# Mutations in a minibinder against a Muriicola ester cyclase

The target was an ester cyclase from Muriicola.

Target sequence: MKRVTLQLMLILTLQLACESPKKSSFSGRSPGQELVLKYVDSGWNSSDIPVLRELLSDEYVRNLNGIQVVKGSVELEAYIQNYRRAFPDLTVTVDRWMESGDKVVAEWTFEGTNAGEFGEYVPTGKKARVSGVSIFLLNGDNKIDREDTYYNELYLLQQLGFSLIPPKLE

Starting binder sequence: ELLRRFRFRNAVVELSRERDEAGRRFYRLRIRFLDEDGEVRKTISMRLYYEEPDTEELRDEAVEEAFRELGLDPSELEEL

Here is the predicted structure of the unmutated complex.
Amino acid sequence: MKRVTLQLMLILTLQLACESPKKSSFSGRSPGQELVLKYVDSGWNSSDIPVLRELLSDEYVRNLNGIQVVKGSVELEAYIQNYRRAFPDLTVTVDRWMESGDKVVAEWTFEGTNAGEFGEYVPTGKKARVSGVSIFLLNGDNKIDREDTYYNELYLLQQLGFSLIPPKLE
Amino acid sequence: ELLRRFRFRNAVVELSRERDEAGRRFYRLRIRFLDEDGEVRKTISMRLYYEEPDTEELRDEAVEEAFRELGLDPSELEEL
Repeated sequence: MKRVTLQLMLILTLQLACESPKKSSFSGRSPGQELVLKYVDSGWNSSDIPVLRELLSDEYVRNLNGIQVVKGSVELEAYIQNYRRAFPDLTVTVDRWMESGDKVVAEWTFEGTNAGEFGEYVPTGKKARVSGVSIFLLNGDNKIDREDTYYNELYLLQQLGFSLIPPKLE
Repeated sequence: ELLRRFRFRNAVVELSRERDEAGRRFYRLRIRFLDEDGEVRKTISMRLYYEEPDTEELRDEAVEEAFRELGLDPSELEEL
């Protein structure tokens, strides 16, 4: 007794299983890279404060060029909003990644138009574009413990119209 | 002119009134975050223009608006 129909149904079933698209239901990014991208998007590229808070540990600190500028999430929120007020159209793009252990390194580009007060200086209307690098230290709960950010602050200020005054030799 | 001072967590908050180069009045709110030695680690500053008379109620409104604009909770302020 030959069950040709059963063999065809089995072959069809196997072929559907084999032809089930291996739809990449995952990103090409690691969990650490996804965390950092979510941080950039929720904090800097938008103002999704509840999401931002979930990404930071209680130990969070931000250093800029070797100097601590933020301690804790409340300070970071105000720090970011201060930039977003100065540059209401700001965007941060992550250009390249490196990762090792608990560290994610992101090379980024910041763009924005100085349409609000920056520091204590009136808006200049000038556009700015600077690149830099941030080193994120992640913890075991998939949260950010530390962000070490490095970029040329002088280059940002020069694009806004600031000039260096030479030192006086007295 | 310094008008008010507050404590906000580990920061000192100051409200001042100033004029810009065109003579327009504004309040300046400064938040000075301190380090462990009590030195200023970072200052965040904002100006708020106003056209109404400078009253204590308007000053309260300015502080609350500045804090909300920064995503900070003004109920945590303690006047010094």

All structures and effects on binding described here were computed by a predictive model, and none was measured in a laboratory.

## G71I

The first mutation placed isoleucine at binder G71, a loop residue that only grazed target E77. Bearing G71I, the binder was predicted to bind more strongly, and this mutant became the parent sequence. I71 rested against target I49 and Q81, probably burying nonpolar surface that glycine had left uncovered.

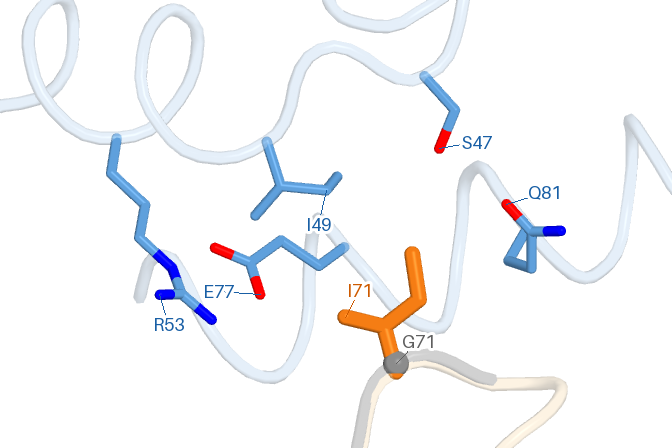
G71I near target S47, I49, R53, E77 and Q81, with the old residue in gray, the new side chain in orange and target residues in blue. Here and below, any dashes link polar atoms that lie close in one sampled model; the text follows the consensus of the predictions, so the two can differ.

## E21R

E21R reversed the charge of a binder loop residue that had no stable contact with the target. Introducing it sharply lowered predicted binding, and the parent sequence was kept. R21 made no lasting contact either, so the interface contacts did not explain the loss.

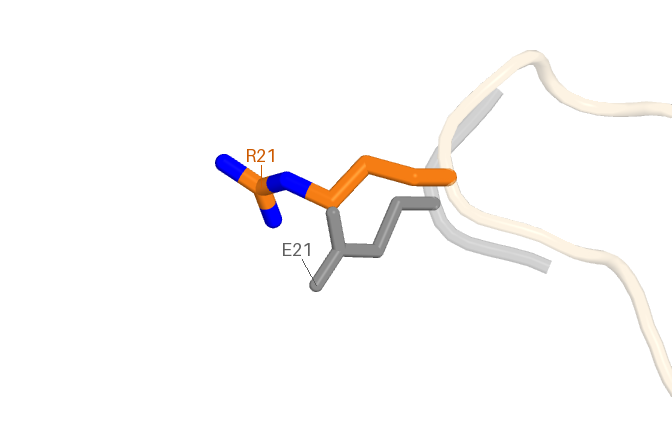
E21R, with no target residue near enough to be drawn.

## I71H and L72A

Two adjacent binder loop residues were changed together: I71, which touched target I49 and Q81, and L72, which lay against target A78. The predicted affinity of the I71H/L72A mutant came out far behind that of the parent sequence. No reliable binding arrangement emerged. A more polar ring and a shortened side chain may have weakened a hydrophobic patch, although their effects could not be separated.

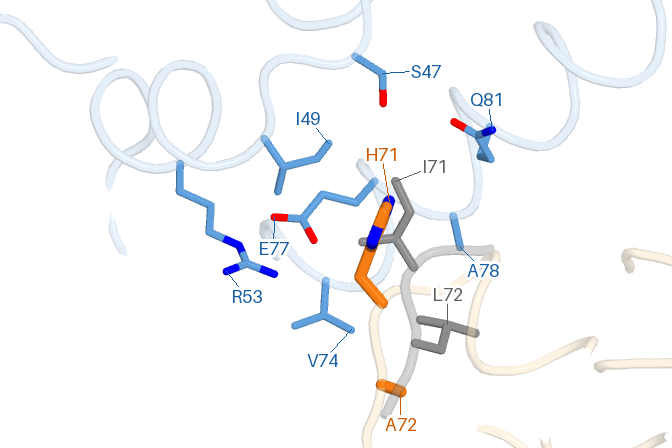
I71H and L72A superimposed on the parent pose, near target S47, I49, R53, V74, E77, A78 and Q81.

## R28H

On the binder's third strand, R28 formed a salt bridge with target E117 and packed against target E120. According to the prediction, the R28H mutant bound far worse than the parent sequence. Histidine still touched E120, but the salt bridge was gone, presumably because this side chain is shorter and mostly uncharged. Binder S45 also lost its hydrogen bond and packing with E120. New hydrogen bonds from binder S45 and R47 to the target backbone, at G119 and E120 respectively, apparently did not compensate.

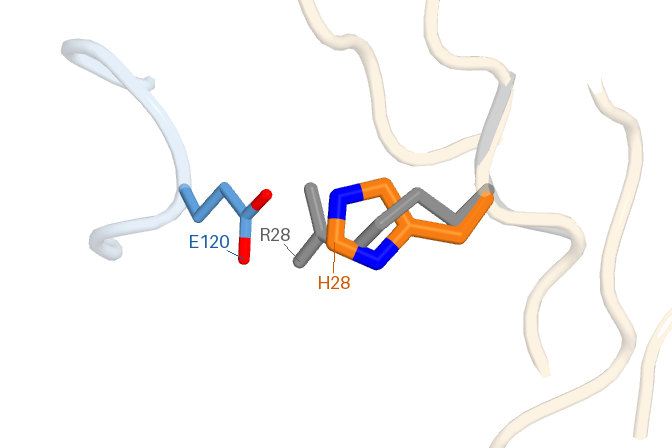
R28H beside target E120, with the parent binder superimposed on the mutant pose.

## R30N

Binder R30, on the same strand, formed a salt bridge with target E120. When R30N was put into the binder, predicted affinity fell steeply. The mutant could not be placed on the target with confidence. Asparagine is short and neutral, so loss of the charge pair was a likely cause.

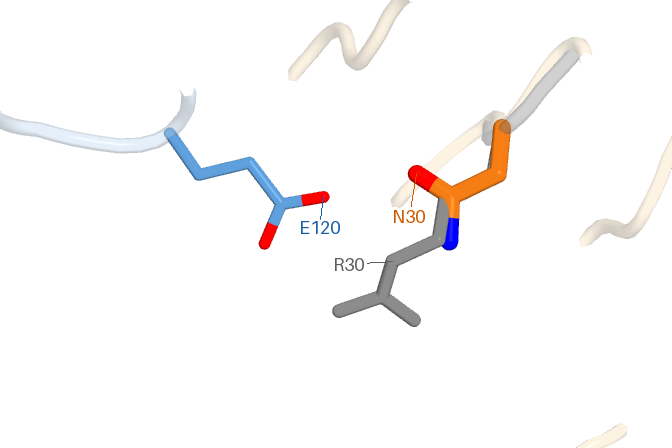
R30N superimposed on the parent pose, beside target E120.

## E36R

Binder E36 sat in a loop and formed a salt bridge with target K71. Bearing E36R, the binder was expected to bind less strongly than the parent sequence. R36 found no steady partner on the target, consistent with an attractive pair having been replaced by two positive charges.

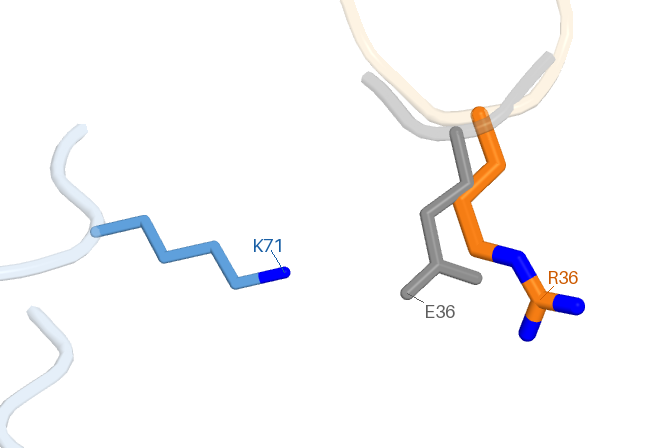
E36R beside target K71.

## R41Y

On the binder's fourth strand, R41 touched target Q68, hydrogen-bonded to the backbone of target V69 and formed a salt bridge with target E75. Introducing R41Y greatly lowered computed binding. The position of the mutant on the target was uncertain. A rigid, neutral tyrosine probably could not reproduce arginine's combination of charge, reach and hydrogen bonding.

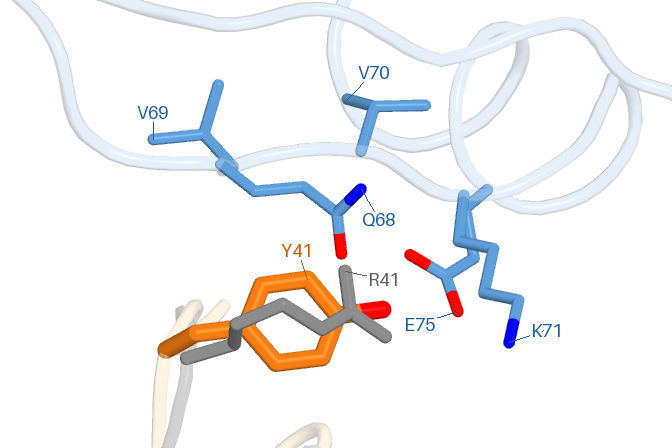
R41Y superimposed on the parent pose, near target Q68, V69, V70, K71 and E75.

## E21R and L48V

This mutant combined the loop mutation E21R with L48V on the binder's fourth strand; neither original residue had a stable target contact. Its predicted affinity came out ahead of that of the parent sequence, and both mutations were carried forward with G71I. Neither new residue engaged the target steadily, leaving the gain unexplained by contacts. Because E21R alone had fared much worse in the same background, L48V made the difference between those two mutants, perhaps by altering the binder's own packing. Its effect without R21 was not examined.

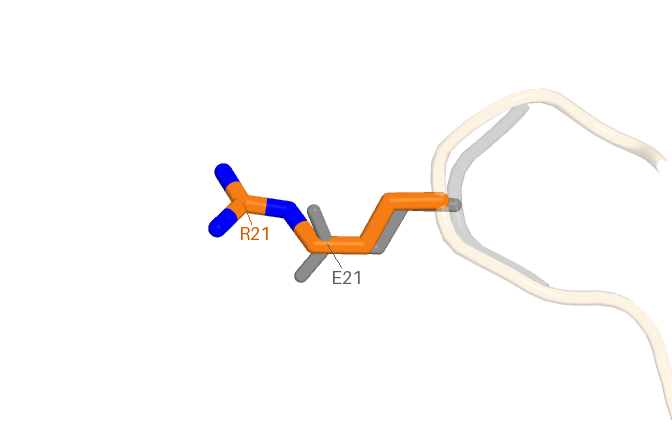
The E21R site of the double mutant, with no target residue near enough to be drawn.

## R28F and R30V

Hydrophobic residues replaced the binder's third-strand arginines R28 and R30, which had paired with target E117 and E120, respectively. According to the prediction, the R28F/R30V mutant bound far worse than the parent sequence. No dependable complex was obtained. Neither replacement could offset a glutamate's charge, a plausible cause, though the share of each mutation was unknown.

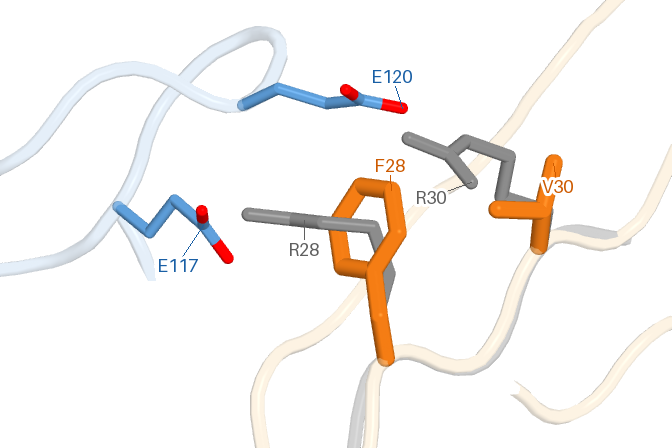
R28F and R30V superimposed on the parent pose, beside target E117 and E120.

## I44V and L70Q

Binder I44, on the fourth strand, lay against target A78 and N82, while binder L70, in the helix, met target A78 and Q81. When I44V and L70Q were put in together, modelled affinity fell sharply. The binding geometry was left unresolved. Trimming one side chain and making the other polar may have loosened the packing around A78, but neither mutation was tested alone.

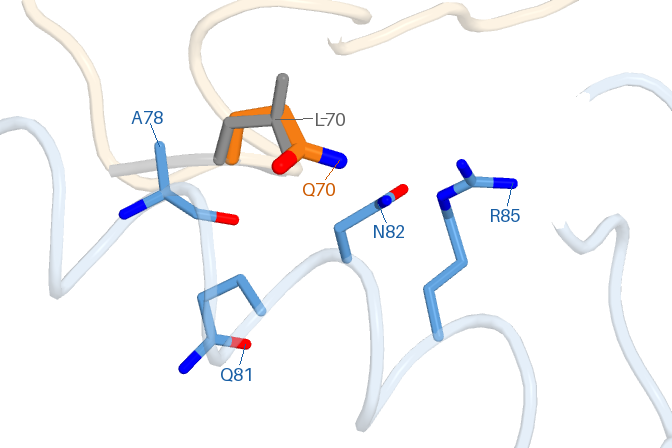
The L70Q site of the double mutant superimposed on the parent pose, near target A78, Q81, N82 and R85.

## L72F

Binder loop residue L72, which contacted target A78, was changed to phenylalanine. Bearing L72F, the binder was predicted to bind much less strongly than the parent sequence. Its new contacts could not be assigned reliably. Since phenylalanine is also hydrophobic, the result suggested that size and shape mattered at this position.

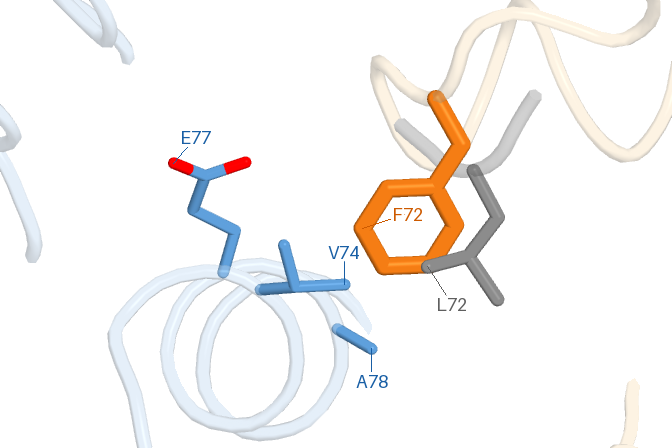
L72F near target V74, E77 and A78.

## R28N

Asparagine replaced binder R28, the third-strand residue that paired with target E117 and leaned on target E120. Introducing R28N lowered predicted binding by a wide margin. The model did not settle on a trustworthy placement. As with histidine, polarity alone appeared to be no substitute for a long, positively charged side chain.

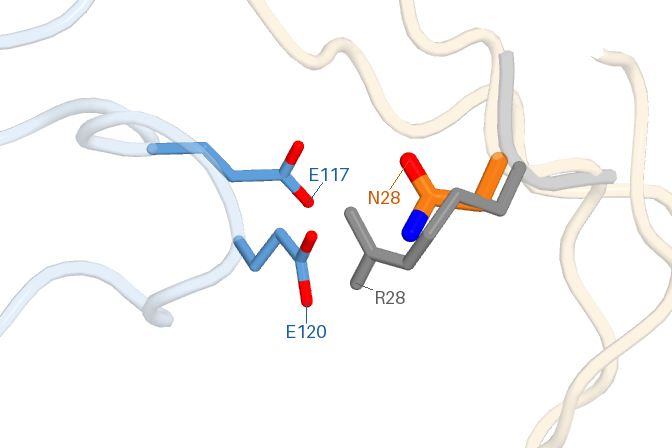
R28N beside target E117 and E120.

## R30H

Histidine replaced binder R30, the third-strand salt-bridge partner of target E120. The computed affinity of the R30H mutant came out far behind that of the parent sequence. H30 rested against E120 without forming a salt bridge, and binder S45 lost its hydrogen bond to that glutamate. Together with R30N, this suggested that arginine supplied a needed charge and perhaps also held E120 in position for S45.

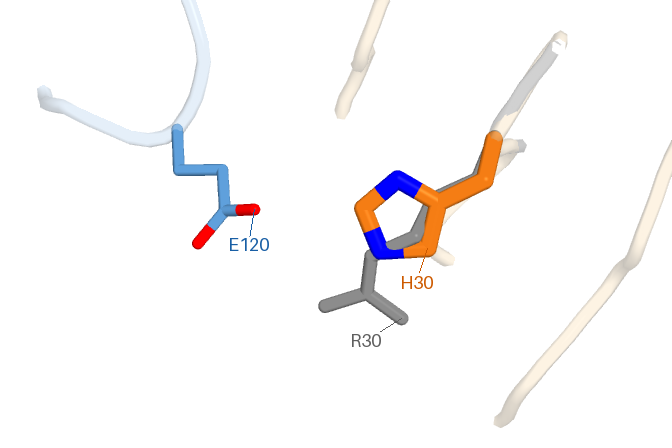
R30H beside target E120.

## K42F

Binder K42, on the fourth strand, packed against target Y79 and formed no salt bridge with the target. According to the prediction, the K42F mutant bound better than the parent sequence, and the mutation was retained. F42 kept the Y79 contact and also reached target V69, V70 and E75, while binder R41 shifted its packing from target Q68 to V69. A nonpolar side chain probably suited the two valines and the tyrosine better than a charged lysine had.

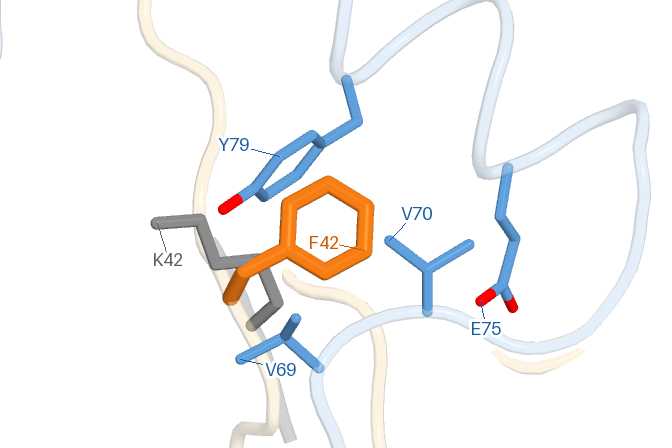
K42F near target V69, V70, E75 and Y79.

## F42M

Methionine then replaced binder F42, whose ring touched target V69, V70, E75 and Y79. When F42M was put into the binder, predicted affinity held at about the same level, and the parent sequence kept phenylalanine. M42 preserved those contacts except the one with V69. Binder R41 gained packing against target Q68 and V70, but lost its contact with target K71 and its hydrogen bond to the V69 backbone. Hydrophobic bulk therefore seemed to matter more at position 42 than an aromatic ring.

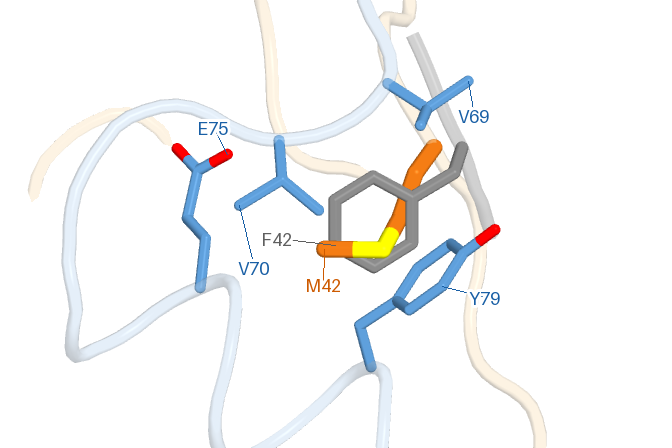
F42M near target V69, V70, E75 and Y79.

## E21R, K42F, L48V and G71I combined

The best design carried E21R, K42F, L48V and G71I. It was predicted to bind far better than the starting sequence, and its interface was modelled with confidence.

Final binder sequence: ELLRRFRFRNAVVELSRERDRAGRRFYRLRIRFLDEDGEVRFTISMRVYYEEPDTEELRDEAVEEAFRELILDPSELEEL

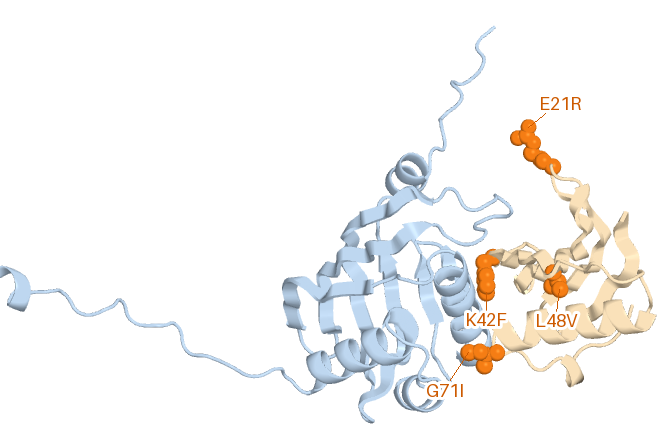
The whole final complex, with the target in pale blue, the binder in pale orange and the side chains changed by E21R, K42F, L48V and G71I as orange spheres.

The predictions favored arginines at binder positions 28, 30 and 41, facing target E117, E120 and E75, respectively, and preferred glutamate to arginine at binder position 36, near target K71. They also favored two hydrophobic patches on the binder. One was phenylalanine or methionine at position 42, against target V70 and Y79. The other comprised the aliphatic residues I44, L70, I71 and L72, which covered target I49, A78, Q81 and N82, although I44 and L70 were only changed together.

Other contacts came from residues that were never mutated, so their importance remained untested. These included the salt bridges from binder R47 to target E117 and from binder E69 to target R85, and the packing of binder F8 and R9 against target V74.

On this evidence, the changes to avoid in the binder were neutral replacements for R28, R30 or R41, paired mutations that made the aliphatic patch smaller and more polar, and phenylalanine at position 72. The predictions favored E21R only in the company of L48V, a reminder that residues without steady target contacts could still alter the outcome.